# Fitting a nanobody to the helix and strands of GlpE

A phenylalanine sits on a strand of the thiosulfate sulfurtransferase GlpE from Aneurinibacillus, in a site that also takes in a largely polar helix and several loops. Here a nanobody against that site is varied, with each candidate built on the best design so far, the working design. All structures and outcomes are computed, and none has been confirmed by experiment.

Target sequence: MTVNAISAHEFADLYKQGALDESYIMDVREPYEWEVGHLKKANHMPMNTVPERLVELDRDQTIFVMCAHGVRSWHVTQFLLNHGFEKIVNVEGGMAEVAPYIEE

Starting nanobody: QVQLVESGGGVVQPGRSLRLSCAASGFTFSIYYMGWYRQAPGKQRELVARILVKIGIENYADSVKGRFTISRDNSKNTMYLQMNSLKPEDTAVYYCAALSRTNKNTLTEHWGQGTQVTVSS

Numbering runs sequentially along each chain, without an antibody scheme. In the starting model, the binder's CDR1 and CDR3 loops meet the helix at target His9, Glu10, Asp13, Leu14 and Gln17. CDR2 reaches target Phe64 and Val89 and the surrounding loops. Residues below belong to the binder unless marked as the target's.

## The helix face and neighbouring loops

With Tyr32→His and Arg101→Leu, predicted binding goes down sharply. Tyr32 lies against target Glu10, Asp13 and Leu14 and hydrogen-bonds to that aspartate. Arg101 forms a salt bridge with the same aspartate and a hydrogen bond with target His9. The candidate cannot be placed reliably, but leucine can make neither of arginine's bonds, which may contribute.

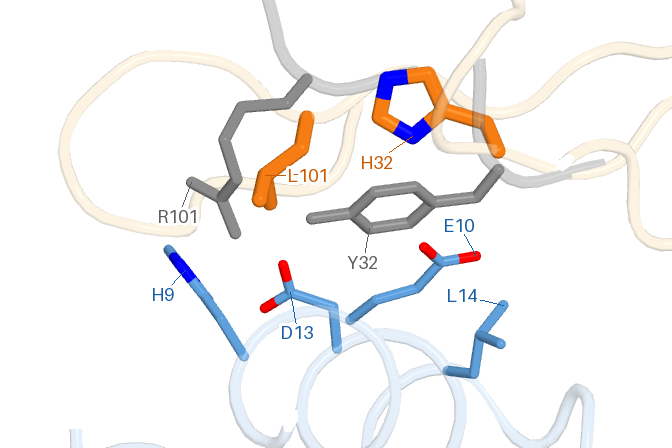
Tyr32→His and Arg101→Leu are overlaid on the earlier pose, with old side chains gray, new ones orange, and target His9, Glu10, Asp13 and Leu14 blue. Only one of the repeated predictions is pictured each time, with dashes for its possible hydrogen bonds; the text counts only contacts that most of the models share.

For Lys54→Ser with Gly56→Asn, the predicted outcome is essentially unchanged affinity. Serine replaces lysine's salt bridge to target Glu10 with a hydrogen bond. Gly56 grazes target Met1 and Thr2, while Asn56 finds no stable partner. Elsewhere, Arg50 gains a salt bridge to target Glu22, and Leu52 settles against target Phe64. Gains and losses may cancel, and the starting design stays.

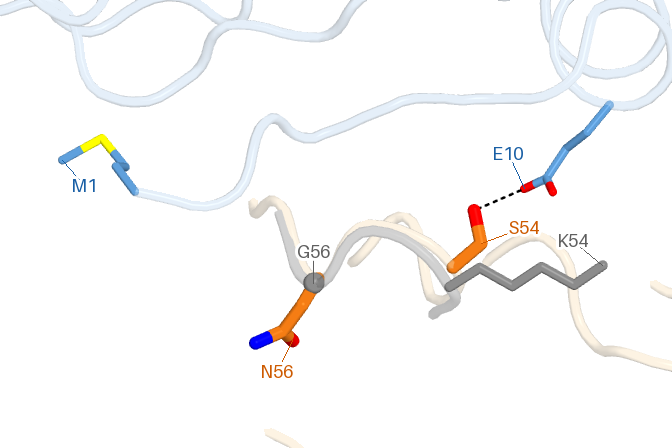
Lys54→Ser and Gly56→Asn are shown with target Met1 and Glu10.

All told, the Tyr32→Leu, Glu58→Leu candidate is predicted to bind more weakly. Position 32 loses the hydroxyl that can bond to target Asp13. Glu58 holds target Lys87 through a backbone hydrogen bond, which leucine could in principle keep. With no trustworthy pose, neither change can be singled out.

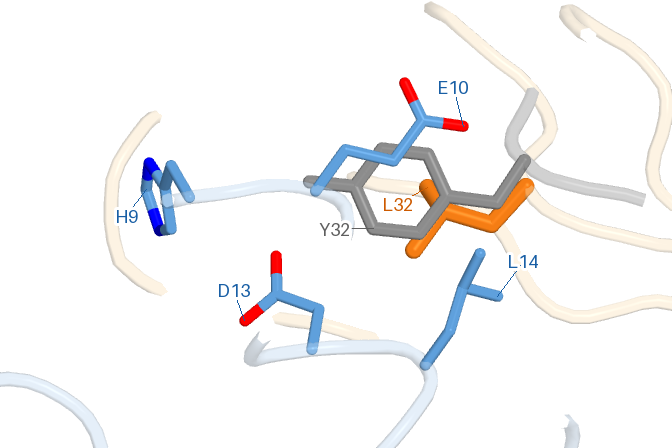
Tyr32→Leu is shown with target His9, Glu10, Asp13 and Leu14.

Combining Tyr33→Trp, Glu58→Asp and Leu99→Gln seems to hurt modelled binding badly. Tyr33 rests on target Leu14 and Ala19, and Leu99 on target Gln17. A larger ring or a polar amide might disturb that packing, and the shorter acid alters the residue bonded to target Lys87. The new pose is too uncertain to tell.

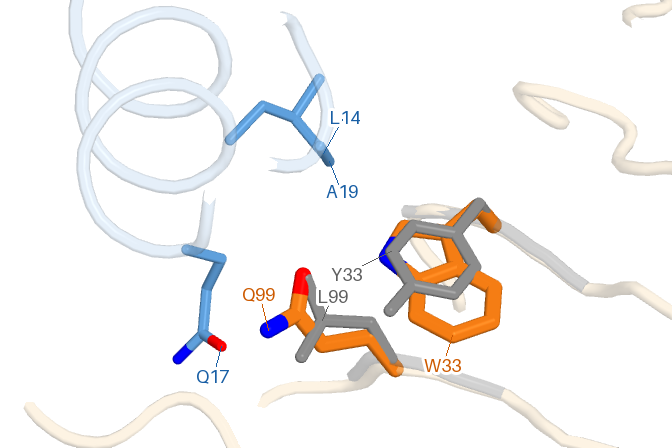
Tyr33→Trp and Leu99→Gln are overlaid on the earlier pose beside target Leu14, Gln17 and Ala19.

Lys54→Arg with Leu107→Ile looks roughly binding-neutral in the prediction. Arginine keeps the salt bridge to target Glu10, and isoleucine lies against target Asp13 and Gln17 as leucine does. Similar chemistry gives similar contacts, and neither change is carried forward.

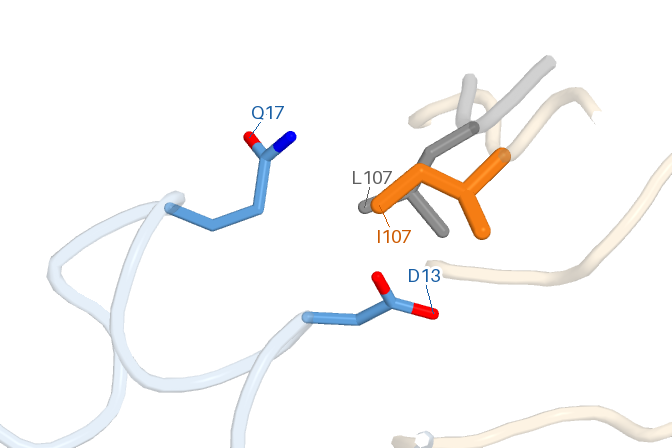
Leu107→Ile is shown with target Asp13 and Gln17.

Against the target, Tyr32→Thr, Tyr33→Trp and Asn59→Phe make for a far worse predicted binder. Both tyrosines touching target Leu14 are replaced, one by a smaller side chain and one by a larger. Phenylalanine also cannot reproduce the hydrogen bond from Asn59 to target Thr62. Any of these could matter, as no dependable pose emerges.

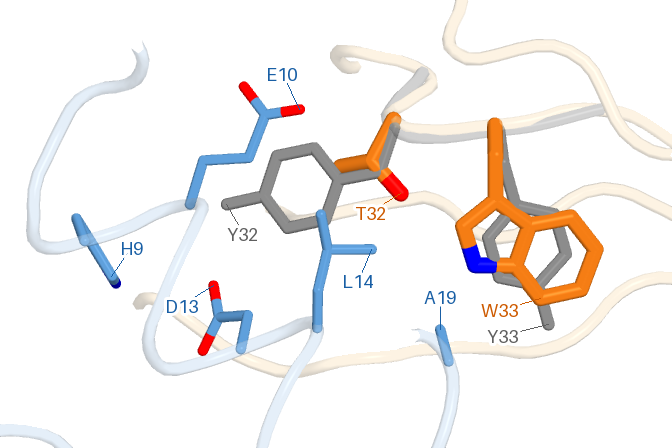
Tyr32→Thr and Tyr33→Trp are overlaid on the earlier pose near target Glu10, Asp13, Leu14 and Ala19.

## Nonpolar surfaces from strand to helix

With Ile55→Leu and Leu99→Phe, predicted binding falls steeply. Ile55 sits against target Phe64 and Val89 while its backbone pairs with that of target Val3. Leucine branches differently and may fit there less well, or phenylalanine may crowd target Gln17. The model cannot position this candidate firmly, so both ideas remain inferences.

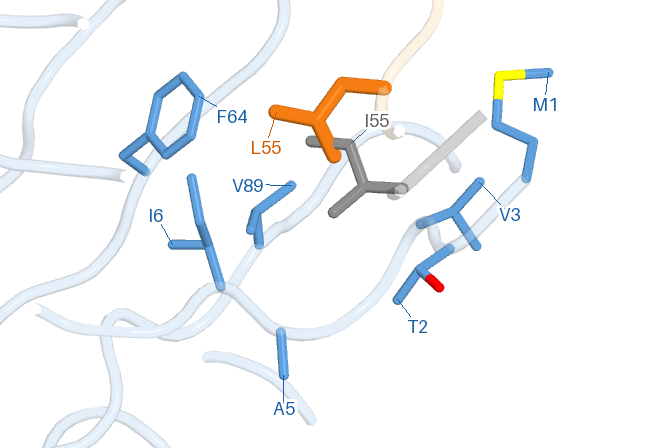
Ile55→Leu is shown among target residues including Val3, Ile6, Phe64 and Val89.

For Tyr32→Leu, Leu52→Ile and Ile57→Val, the predicted outcome is a gain of affinity. Leu32 covers target Asp13 and Leu14 without tyrosine's hydrogen bond. Ile52 rests on target Leu14, which Leu52 only brushes, and Val57 keeps target Thr62 but releases target Lys87.

Elsewhere, Arg50 gains a salt bridge to target Glu22, Lys54 leans on target Glu10 and Ile55 reaches target Ile6, although Glu58 loses its backbone bond. Better nonpolar fit may outweigh the lost hydrogen bonds, but no single change can claim the credit. All three enter the working design.

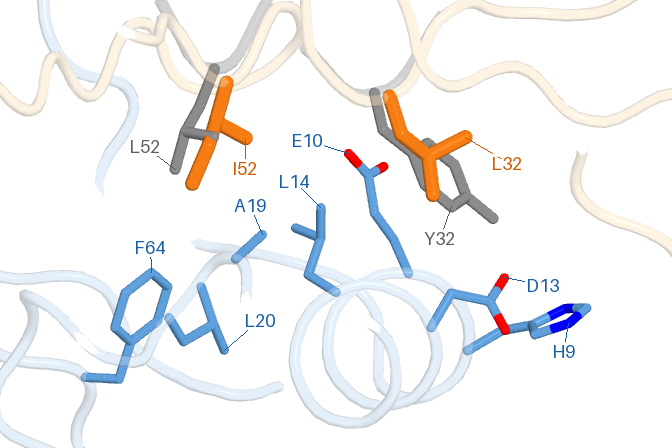
Tyr32→Leu and Leu52→Ile are shown among target residues including Asp13, Leu14 and Phe64.

Taken together, Leu32→Asn, Tyr33→Arg and Lys54→Tyr are expected to weaken binding greatly. Strongly polar groups replace side chains resting on target Leu14 and Ala19, and the charge paired with target Glu10 disappears. A chemical mismatch is plausible, though the new contacts are unresolved.

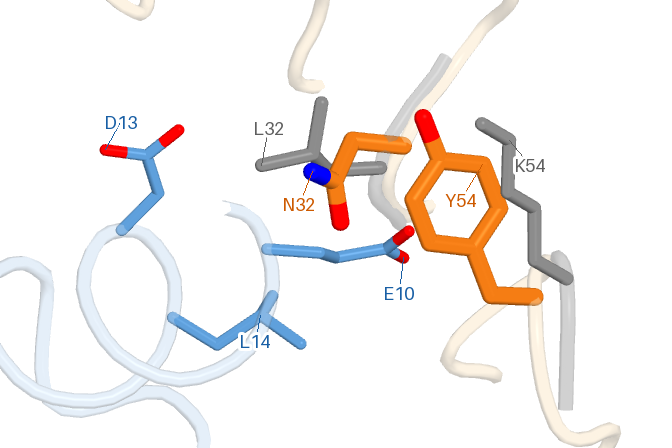
Lys54→Tyr and Leu32→Asn are overlaid on the earlier pose beside target Glu10, Asp13 and Leu14.

Phe29→Ser with Ile55→Val seems to hurt computed binding. Position 29 has no lasting target contact in either form. Ile55 touches target Val3, Ile6, Phe64 and Val89, whereas valine retains only the last and loses the backbone hydrogen bond. Valine may be too small for this patch, although an indirect effect of Ser29 is possible.

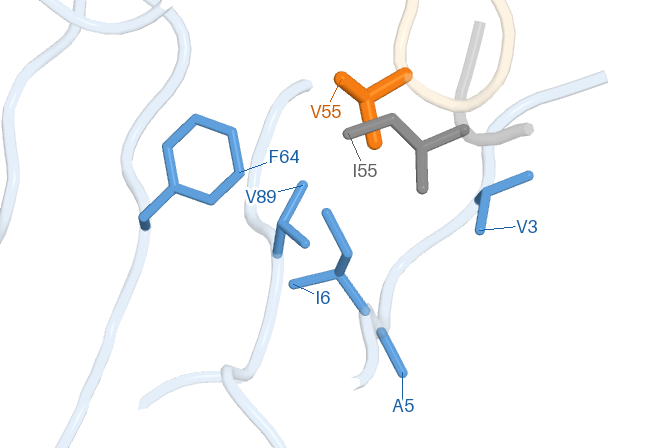
Ile55→Val is shown with target Val3, Ala5, Ile6, Phe64 and Val89.

## CDR2 and the target's N-terminus

On the current working design, Lys54→Ser with Gly56→Asn appears to help predicted binding. Ser54 again trades the salt bridge to target Glu10 for a hydrogen bond, but Asn56 now bonds to the backbone of target Met1. Val57 adds contact with target Thr2, framework Leu47 meets target Glu22, and Glu58 regains its bond to target Lys87, while Ile52 leaves target Leu14.

Both changes are kept. This pair made little difference earlier, which suggests that its value depends on the surrounding binder residues.

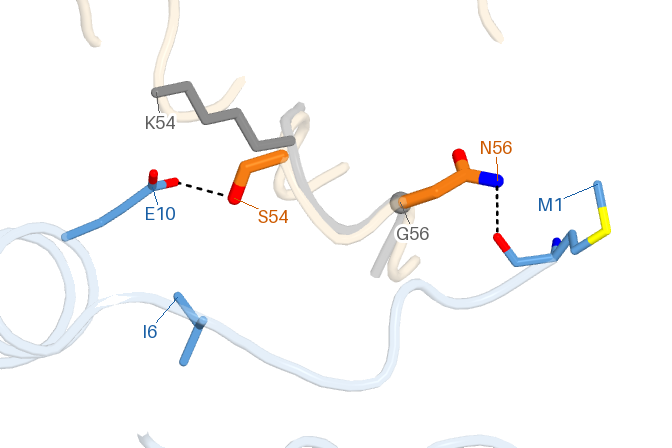
Lys54→Ser and Gly56→Asn are shown with target Met1, Ile6 and Glu10.

Val57→Ser, Asn59→Tyr and Arg101→Gln make for a much poorer binder in the model. Val57 lies against target Thr2 and Thr62, Asn59 bonds to the latter, and Arg101 pairs with target Asp13. Serine offers less nonpolar surface, tyrosine needs more room and glutamine has no charge. The uncertain pose leaves their separate effects unknown.

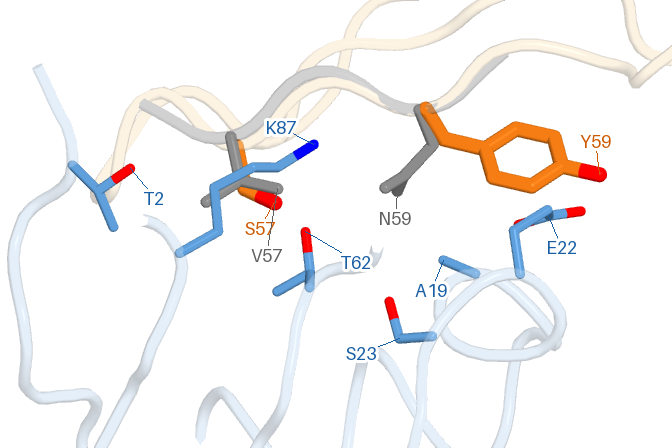
Asn59→Tyr and Val57→Ser are overlaid on the earlier pose near target Thr2, Glu22, Thr62 and Lys87.

## The CDR3 rim

With Lys104→Ser and Asn105→Asp, predicted binding goes up. Neither original residue holds the target steadily, Ser104 is no different, and Asp105 only skims target His9. Elsewhere, Ile52 returns to target Leu14, and Arg101 recovers its hydrogen bond to target His9. A less positive CDR3 may settle differently, but direct contacts at the changed positions do not explain the gain. Both changes join the working design.

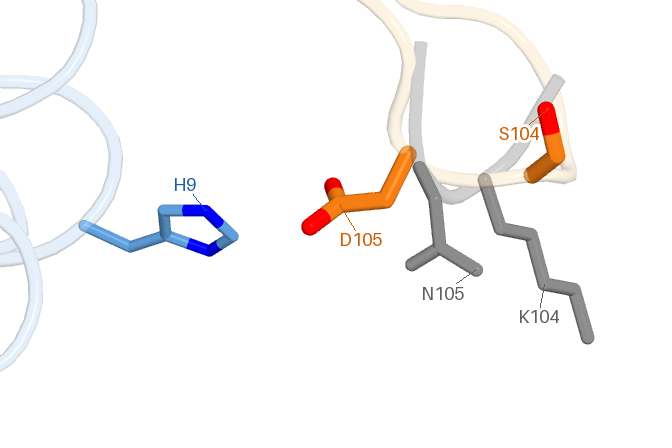
Lys104→Ser and Asn105→Asp are shown with target His9.

For Phe29→Gly with Glu109→Lys, the prediction is a loss of affinity. Neither position engages the target consistently, before or after, yet Glu58 loses its bond to target Lys87 and Asn59 its bond to target Thr62. Removing a ring or reversing a charge may shift the binder's loops from a distance.

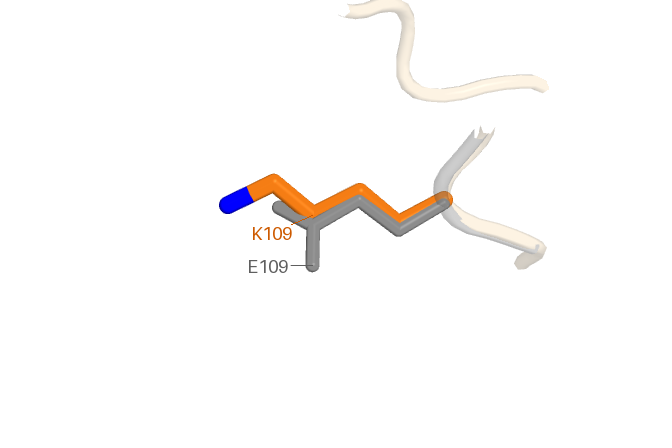
Glu109→Lys is shown with no target residue close enough to draw.

## Around the target's acidic side chains

Overall, the Leu32→Arg, Arg101→Lys candidate is predicted to bind far more weakly. Leu32 lies across target Glu10, Asp13 and Leu14, so nearby acids might seem to invite arginine, but that spot may favor uncharged packing. Lys101 keeps a positive charge yet lacks the broad guanidinium group with which arginine can link target His9 and Asp13. No reliable pose is available to check either explanation.

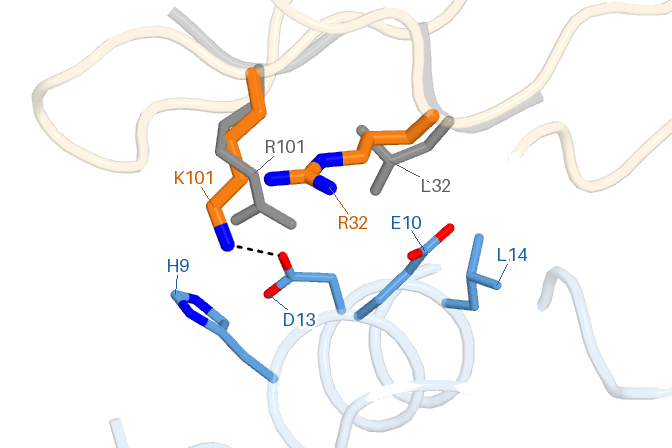
Arg101→Lys and Leu32→Arg are shown with target His9, Glu10, Asp13 and Leu14.

Arg50→Leu with Val57→Ser seems to damage modelled binding severely. Leu50 still touches target Ala19 but loses arginine's hydrogen bond to that backbone and its salt bridge to target Glu22. Ser57 exchanges packing against target Thr2 and Thr62 for a hydrogen bond to the latter.

Asn59 gains a bond to target Ser23, but Leu47 leaves target Glu22 and Ile55 leaves target Ile6. The binder's Asp62 also comes close to target Glu22, so repulsion may compound the loss. The working design is retained.

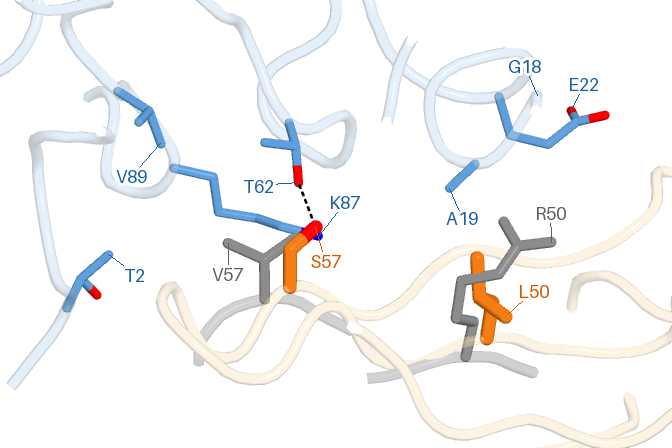
Arg50→Leu and Val57→Ser are shown among target residues including Thr2, Ala19, Glu22 and Thr62.

## The whole interface

The best design carries Tyr32→Leu, Leu52→Ile, Lys54→Ser, Gly56→Asn, Ile57→Val, Lys104→Ser and Asn105→Asp. It is predicted to bind far better than the start, with moderate confidence in the modelled interface.

Final nanobody: QVQLVESGGGVVQPGRSLRLSCAASGFTFSILYMGWYRQAPGKQRELVARIIVSINVENYADSVKGRFTISRDNSKNTMYLQMNSLKPEDTAVYYCAALSRTNSDTLTEHWGQGTQVTVSS

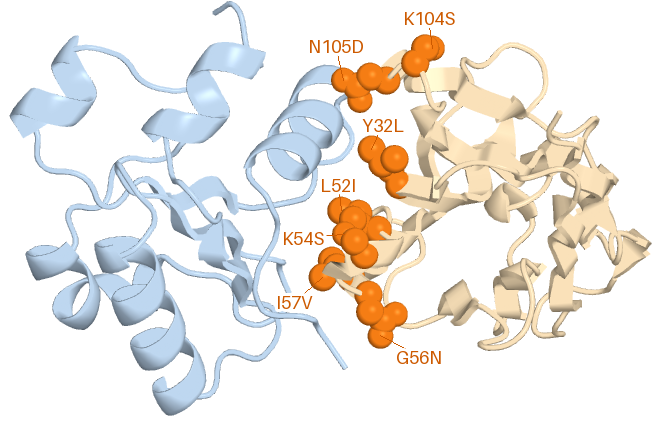
The final complex shows the target in pale blue, the binder in pale orange and side chains that differ from the start as orange spheres.

The predictions favor nonpolar side chains on the target's nonpolar surfaces: Ile55 on target Val3, Ile6, Phe64 and Val89, Leu32 and Ile52 on target Leu14, and Val57 against target Thr2 and Thr62. Tyr33 covers target Ala19, while Leu99 and Leu107 meet target Gln17, with isoleucine apparently tolerated at 107.

Around this packing, they favor Arg50 opposite target Glu22 and Arg101 opposite target His9 and Asp13. Compact polar side chains at 54, 56 and 59 supply hydrogen bonds to target Glu10, Met1 and Thr62, and the Ser104 and Asp105 pair suits the rim.

The predictions argue against replacing either arginine, shortening or reshaping Ile55, putting polar or charged groups at 32 or serine at 57, and adding bulk at 33 or 59. Even Phe29, with no stable target contact, is replaced only in candidates that fare worse. Because every candidate combines changes, each of these preferences is an inference that may depend on its neighbours.